How does a protein grip a surface that offers so little to hold? This site on a YCII-related domain-containing protein is largely helical, with small nonpolar residues, many of them alanines, set among charged and polar ones. A binder has to cover the nonpolar surface while leaving the polar groups with partners or with water.

The target's sequence: MTVFAVEYVYAANSTETRNEVRPAHREWTGSLAQDGVIVASGPYGDGAGALLIFAASDEAALNSILKQDPFAAAGVIAGTRITEWSPVTGMLAGLAA

The starting binder, a nanobody (VHH): DVQLVESGGGLVQAGGSLRLSCAASGFTDDYLVSYWGRQAPGKGREWVSGIFADDGVTAYASSVKGRFTISRDNAKNTLYLQMNNLKPEDTALYYCVKLETSGSNDYFSGDMEKYWGQGTQVTVSS

Predicted complex (target, then binder):
Amino acid sequence: MTVFAVEYVYAANSTETRNEVRPAHREWTGSLAQDGVIVASGPYGDGAGALLIFAASDEAALNSILKQDPFAAAGVIAGTRITEWSPVTGMLAGLAA
Amino acid sequence: DVQLVESGGGLVQAGGSLRLSCAASGFTDDYLVSYWGRQAPGKGREWVSGIFADDGVTAYASSVKGRFTISRDNAKNTLYLQMNNLKPEDTALYYCVKLETSGSNDYFSGDMEKYWGQGTQVTVSS
């Protein structure tokens, strides 16, 4: 099992649409958190994006999961960066082991 | 001149079904996502269901999952919402949305153009 840091960049004119979609998005993230697929997620403090920490078998499996995000299906994500992450210090240390 | 025209709404009893249509015209560019939203009286707009242009993958709000089905007919440039087992809380103005990117090939591109129609009313009586 591999841990991924996923960063969203929201489209500049997306605030109203994101407000519409946010309840569905939160249900999606909540369900994945219950399943242990999302380790943590939340918006950045500036409101321009979000960080999501995923456990997935590989990047292809992760991309399939991400396409189910209501934010993606509503077109509000301007960019996604997916990076394999090996936390070595802190409460999540050894998660990817 | 881009136009989206919704139809198929009406008055239906709880437990009933309706099929909404959204006819699109005037689009000359690729689009990434189409979706249905709704707005109940006195409430904010709510995303209901979306479909990706490239592979037809669908996503649903939990309140409608298992009851509503989004689909499209690319030959007719038409988006559909099949609504089954309707409940009074489904009463709303339903509108379709299309998002169009300017020259980008990434469905996560910024600066997307958003188009929507006037909507079609669905009223579910108890």
């Amino acid at each position: 099992m591999t841990v991924f840091a996923v960063e969203y960049v929201y489209a500049a004119n997306s605030t109203e649409t994101r407000n519409e979609v946010r309840p569905a998005h939160r249900e999606w993230t909540g369900s994945l958190a219950q399943d242990g697929v999302i380790v943590a997620s939340g918006p950045y403090g500036d409101g321009a994006g979000a960080l999501l920490i995923f456990a997935a078998s590989d990047e292809a499996a992760l991309n399939s999961i991400l396409k189910q995000d209501p934010f993606a299906a509503a077109g509000v994500i301007a960019g996604t960066r997916i990076t394999e992450w090996s936390p070595v210090t802190g409460m999540l240390a050894g998660l990817a082991a | 001149d881009v136009q989206l025209v919704e139809s198929g709404g009406g008055l239906v009893q709880a437990g009933g079904s309706l099929r909404l249509s959204c006819a699109a015209s005037g689009f000359t560019d690729d689009y990434l996502v189409s979706y249905w939203g709704r707005q109940a009286p006195g409430k904010g707009r709510e995303w209901v269901s979306g479909i990706f242009a490239d592979d037809g993958v669908t996503a649903y709000a939990s309140s409608v999952k298992g009851r509503f089905t989004i689909s499209r007919d690319n030959a007719k440039n038409t988006l559909y919402l099949q609504m089954n087992n309707l409940k009074p809380e489904d009463t709303a103005l339903y509108y379709c949305v299309k998002l169009e990117t300017s020259g980008s090939n990434d469905y996560f591109s910024g600066d997307m153009e958003k188009y929507w129609g006037q909507g079609t009313q669905v009223t579910v009586s108890s």

All structures and outcomes here are computed rather than measured, so real binding may differ. Numbering runs sequentially along each chain, not by an antibody scheme.

At the start, the nanobody uses its framework as well as its three binding loops, CDR1 to CDR3. CDR1 lies against target A73 and A74, CDR2 gathers around target K67, and CDR3 reaches target T17 and the stretch from G75 to G79. Framework W47 covers target V21, A24, P70 and A73. Each round makes its mutations in the running best, which for now is this starting binder.

Is Y35→F with K114→Q an upgrade over the running best for predicted binding?

Result: No, it's a downgrade. Binder Y35 in CDR1 rests on target A74, and binder K114 in CDR3 hydrogen-bonds to target T17. The variant gives up a ring hydroxyl and a positive charge, and it cannot be placed reliably on the target. Either loss could be responsible.

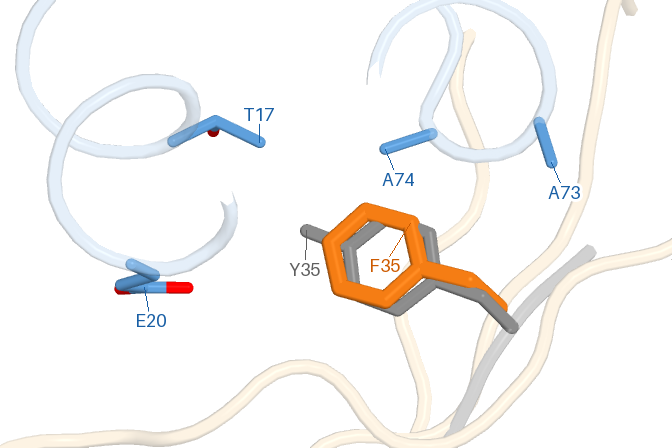
Y35→F near target T17, E20, A73 and A74, with the old side chain in gray, the new one in orange and target residues in blue. These views use one predicted model apiece and draw its polar contacts as dashes; the text goes by what most predictions agree on, which may be fewer bonds.

Up, down or flat: where do F52→L and S109→R send predicted binding?

Result: Down, a long way. Binder F52 in CDR2 lies against target K67, A72 and A73, whereas binder S109 in CDR3 only grazes target A78. No dependable bound arrangement emerges. Leucine may cover the alanines less well than a flat ring does, though the bulky new arginine could also interfere.

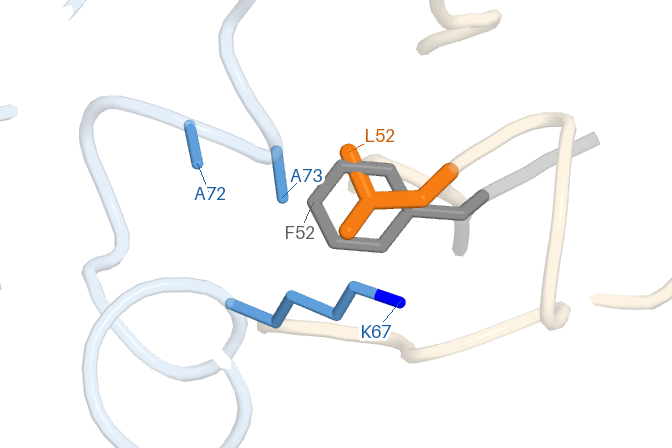
F52→L beside target K67, A72 and A73.

Is the binder expected to bind better with F52→M and K114→L?

Result: No, far worse, and its position on the target becomes uncertain. Methionine is nonpolar but flexible, and may be a poor substitute for a rigid ring against target A72 and A73. The leucine side chain, meanwhile, cannot hydrogen-bond to target T17.

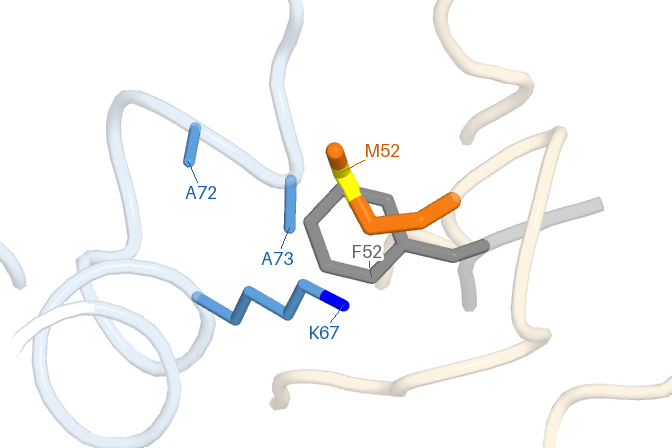
F52→M beside target K67, A72 and A73.

Do F52→L and K114→A upgrade modelled binding?

Result: No, they are a large downgrade. The ring facing target K67, A72 and A73 goes, as does the side chain that reaches target T17. With no trustworthy complex to inspect, we cannot separate the two costs.

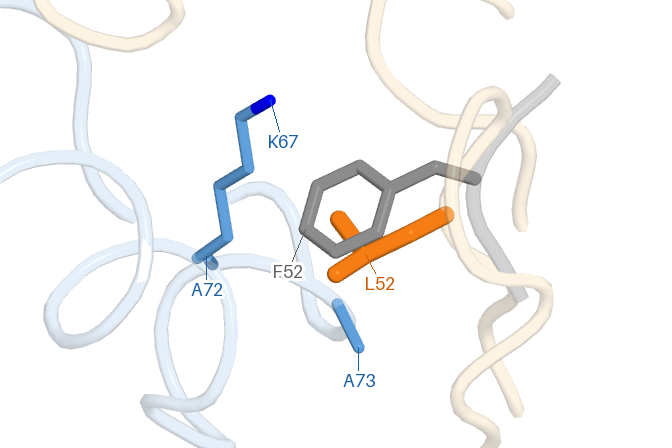
F52→L with target K67, A72 and A73.

Does predicted binding go up, go down or stay flat with V57→T and K114→N?

Result: Up. In CDR2, threonine keeps valine's branched shape and its contact with target K67, while adding a hydroxyl. In CDR3, the shorter, neutral asparagine preserves the hydrogen bond to target T17, so that bond apparently needs no charge. Binder M112, already against target G75, now also meets target A11, which may reflect a small settling of the loop. Neither mutation can claim the gain alone, and both enter the running best.

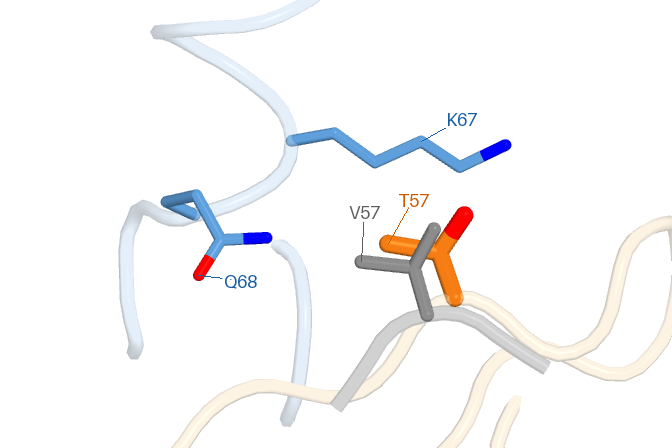
V57→T beside target K67 and Q68.

Is this new running best predicted to bind better with S34→T and F52→L?

Result: No, much worse. Binder S34 in CDR1 only brushes target A73, and threonine adds a methyl group there just as binder position 52 loses its ring over the same alanine. The variant finds no convincing fit, perhaps through crowding, lost coverage or both.

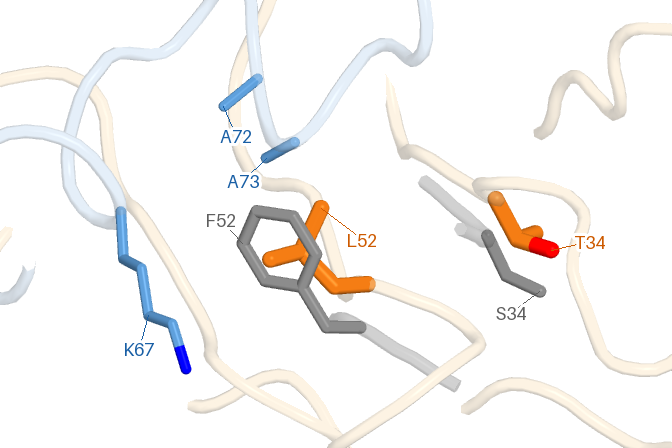
F52→L and S34→T near target K67, A72 and A73.

Is F52→M with D111→Y an upgrade in computed binding?

Result: No, it's a steep downgrade, with no reliable placement. Binder D111 in CDR3 hardly reaches target A12, so it has little contact to lose, although tyrosine brings considerable bulk. Suspicion falls more naturally on removing the ring from target K67, A72 and A73.

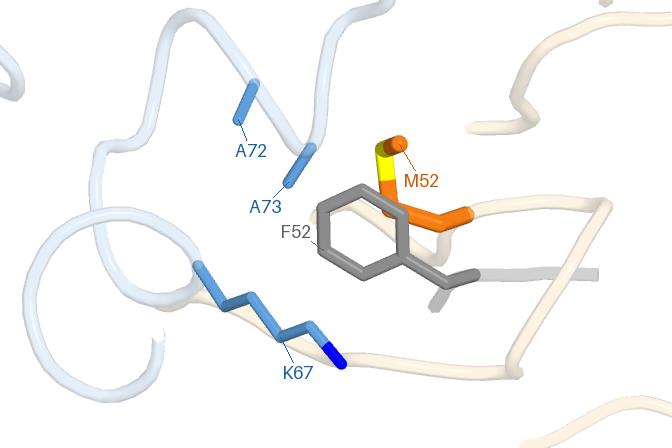
F52→M with target K67, A72 and A73.

Up, down or flat: what do F52→R and D55→W do to predicted binding?

Result: Sharply down. Binder D55 in CDR2 forms a salt bridge with target K67. Tryptophan removes that negative charge, while arginine puts a positive one where the phenylalanine ring meets the same lysine. Repulsion is plausible, but the modelled complex is too uncertain to show it.

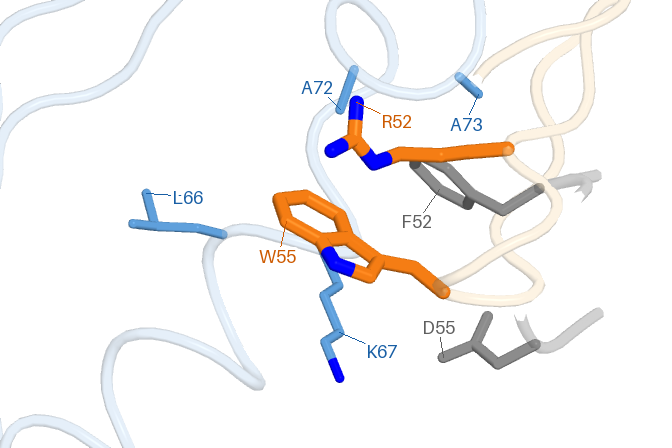
F52→R and D55→W near target L66, K67, A72 and A73.

Should we expect better binding from T58→L and N114→T?

Result: No, the prediction is far worse, and no clear binding position survives. Binder T58 in CDR2 has a backbone hydrogen bond with target Q68, and binder N114 bonds to target T17. A backbone bond could outlast a side-chain swap, and threonine can still hydrogen-bond, so these contacts do not readily explain so large a fall.

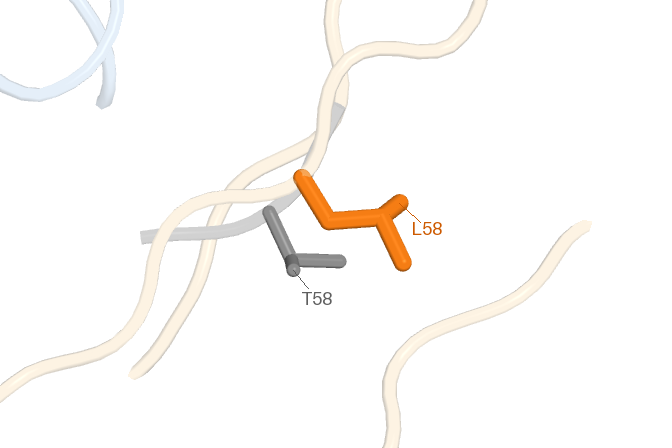
T58→L, with no target residue close enough to be drawn.

Are D54→Q and M112→H a predicted upgrade over the running best?

Result: No, a major downgrade. Binder D54 in CDR2 also forms a salt bridge with target K67, which neutral glutamine cannot do. Histidine puts a polar ring where methionine lies against target A11 and G75. Either mutation might explain why the variant has no well-defined seat.

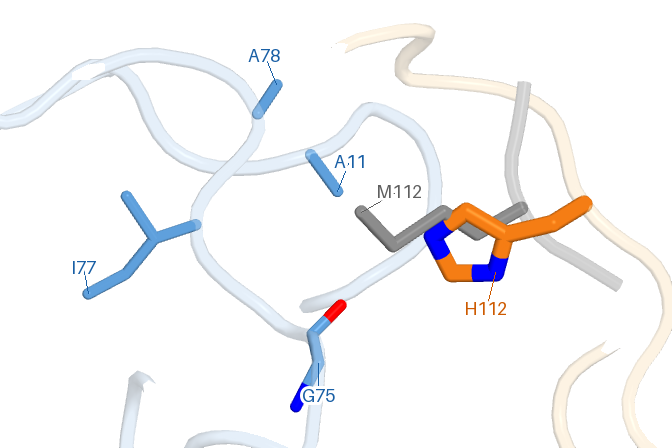
M112→H near target A11, G75, I77 and A78.

Up, down or flat: how does modelled binding respond to D111→E and M112→Y?

Result: Up. Binder Y112 keeps methionine's contacts with target A11 and G75 and extends to target S14, T17 and V76. It also makes a backbone-to-backbone hydrogen bond with target A12 and hydrogen-bonds to the backbone of target A74. Binder E111 has no lasting contact, where aspartate skims target A12. A broad ring with a polar tip seems suited to these small residues and their accessible backbone, but the mutations arrive together, so that remains an inference. Both are carried forward.

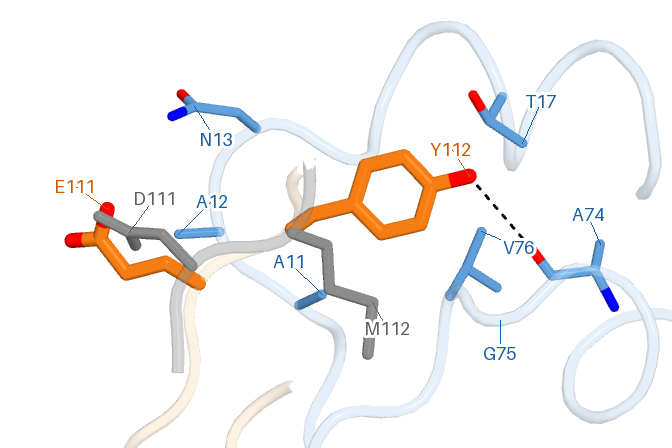
M112→Y and D111→E near target A11, A12, N13, T17, A74, G75 and V76.

Does the binder now do better in predicted binding with F52→L and T101→Y?

Result: No, far worse. Binder T101 in CDR3 has no stable hold on the target, so the evident loss is again the ring against target K67, A72 and A73. The variant cannot be positioned with confidence, leaving the tyrosine's part unknown.

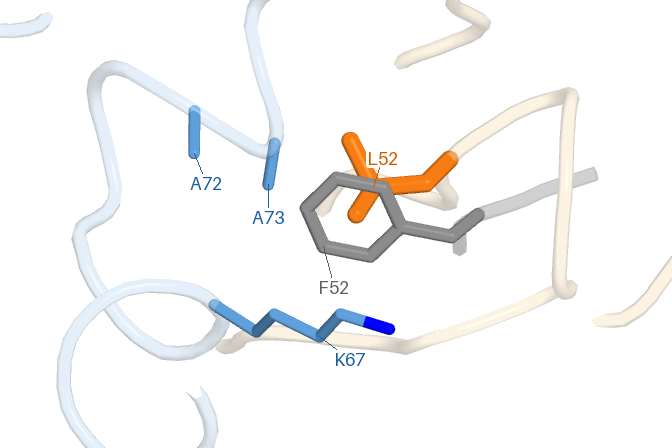
F52→L alongside target K67, A72 and A73.

Is F52→L paired with Y107→K an upgrade for expected binding?

Result: No, it's a severe downgrade, without a credible bound structure. Binder Y107 in CDR3 makes only glancing contact with target T80. Lysine changes the charge there, but the more substantial packing at stake belongs to binder F52.

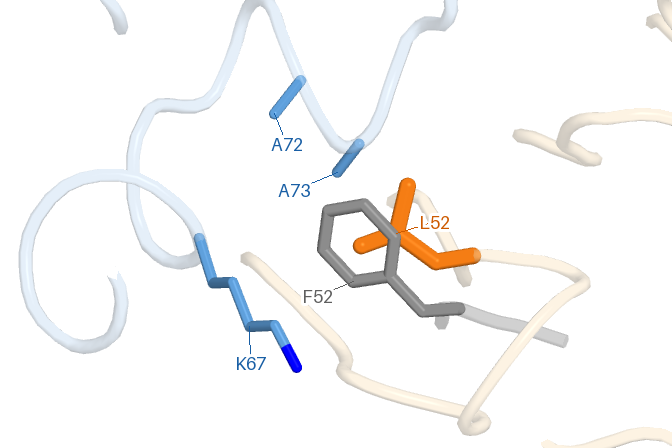
F52→L near target K67, A72 and A73.

Up, down or flat: what is predicted when F52→L comes with Y107→W?

Result: Far down, and the placement is again unresolved. Keeping an aromatic side chain near target T80 rescues nothing. Such different partners give the same outcome that the shared mutation, F52→L, is the likely cause.

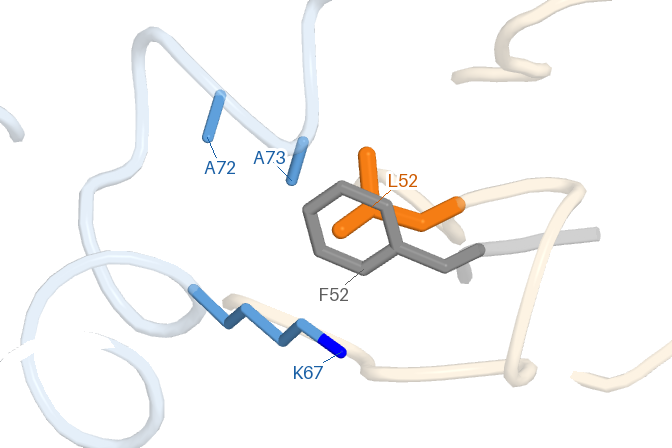
F52→L shown with target K67, A72 and A73.

Is binding predicted to be better with Y107→G and Y112→Q?

Result: No, about the same, so the running best stays. Binder Q112 only skims target A11 and G75, giving up tyrosine's broad packing and hydrogen bonds. Binder G107 trades a faint touch on target T80 for a backbone-to-backbone hydrogen bond with target G79, perhaps thanks to glycine's flexibility. The gain may offset the loss, or the contacts of binder Y112 may matter less than they appear to.

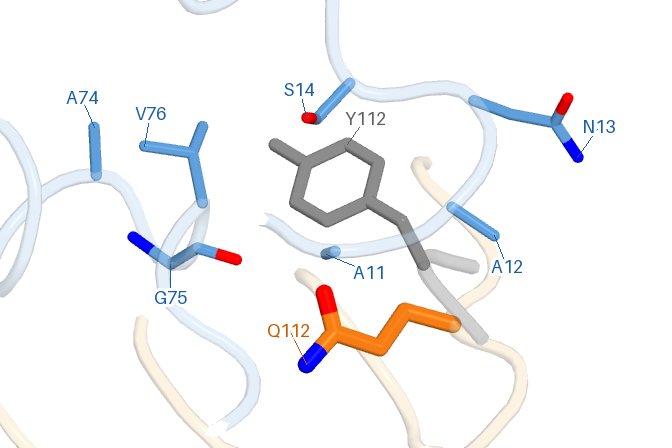
Y112→Q near target A11, A12, N13, S14, A74, G75 and V76.

Is L99→V with T101→Y an upgrade in predicted binding?

Result: Yes, a large upgrade, and both mutations are kept. In CDR3, the smaller valine rests on target G75 just as leucine does, and binder Y101, like the threonine it replaces, has no persistent target contact. Binder Y112 even loses its packing against target T17 and G75 and its hydrogen bond to the backbone of target A74. The contacts do not explain this gain. The pair might favor a useful shape of the loop, but that is conjecture.

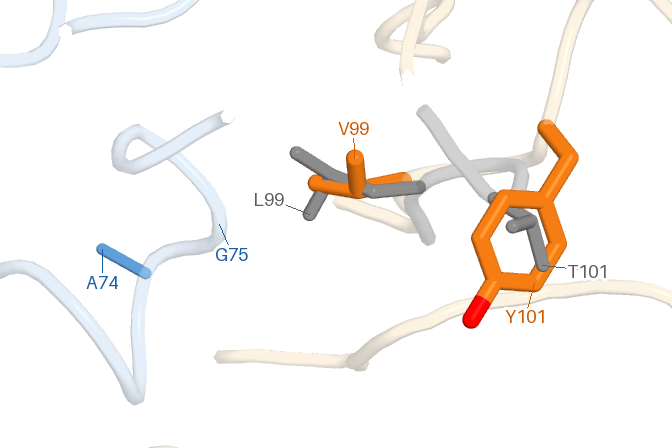
L99→V and T101→Y near target A74 and G75.

The overall best carries V57→T, L99→V, T101→Y, D111→E, M112→Y and K114→N. It is predicted to bind far better than the start, and its interface is modelled with confidence.

Its sequence: DVQLVESGGGLVQAGGSLRLSCAASGFTDDYLVSYWGRQAPGKGREWVSGIFADDGTTAYASSVKGRFTISRDNAKNTLYLQMNNLKPEDTALYYCVKVEYSGSNDYFSGEYENYWGQGTQVTVSS

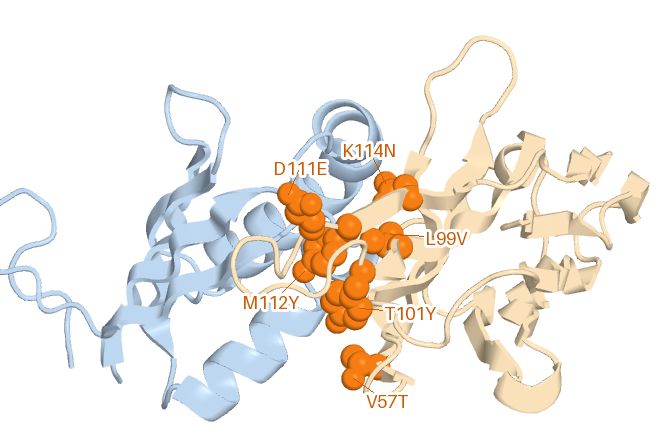
The whole final complex, with the target in pale blue, the binder in pale orange and side chains that differ from the start as orange spheres.

So what does this target want? The predictions favor nonpolar and aromatic cover for its alanine-rich helical surface, supplied by binder V33, Y35, W47 and F52. The case for phenylalanine at 52 is the strongest: every variant with leucine, methionine or arginine there fares far worse, although each carries a second mutation.

Around that core, they favor polar partners. Binder D54 and D55 offer negative charges to target K67, with binder T57 packed alongside. Binder T58, S62 and Y95 hydrogen-bond to target Q68, E27 and E20 respectively, and the neutral amide of binder N114 serves target T17. Elsewhere in CDR3, they favor valine at 99 together with tyrosine at 101, and glutamate at 111 together with tyrosine at 112, though glutamine at 112 is tolerated alongside glycine at 107.

For predicted binding, avoid giving up the ring at binder position 52, removing the acids around target K67, or leaving target T17 without a partner. Avoid also judging CDR3 by its contacts alone, since the most favored design touches the target less at binder position 112 than its predecessor does.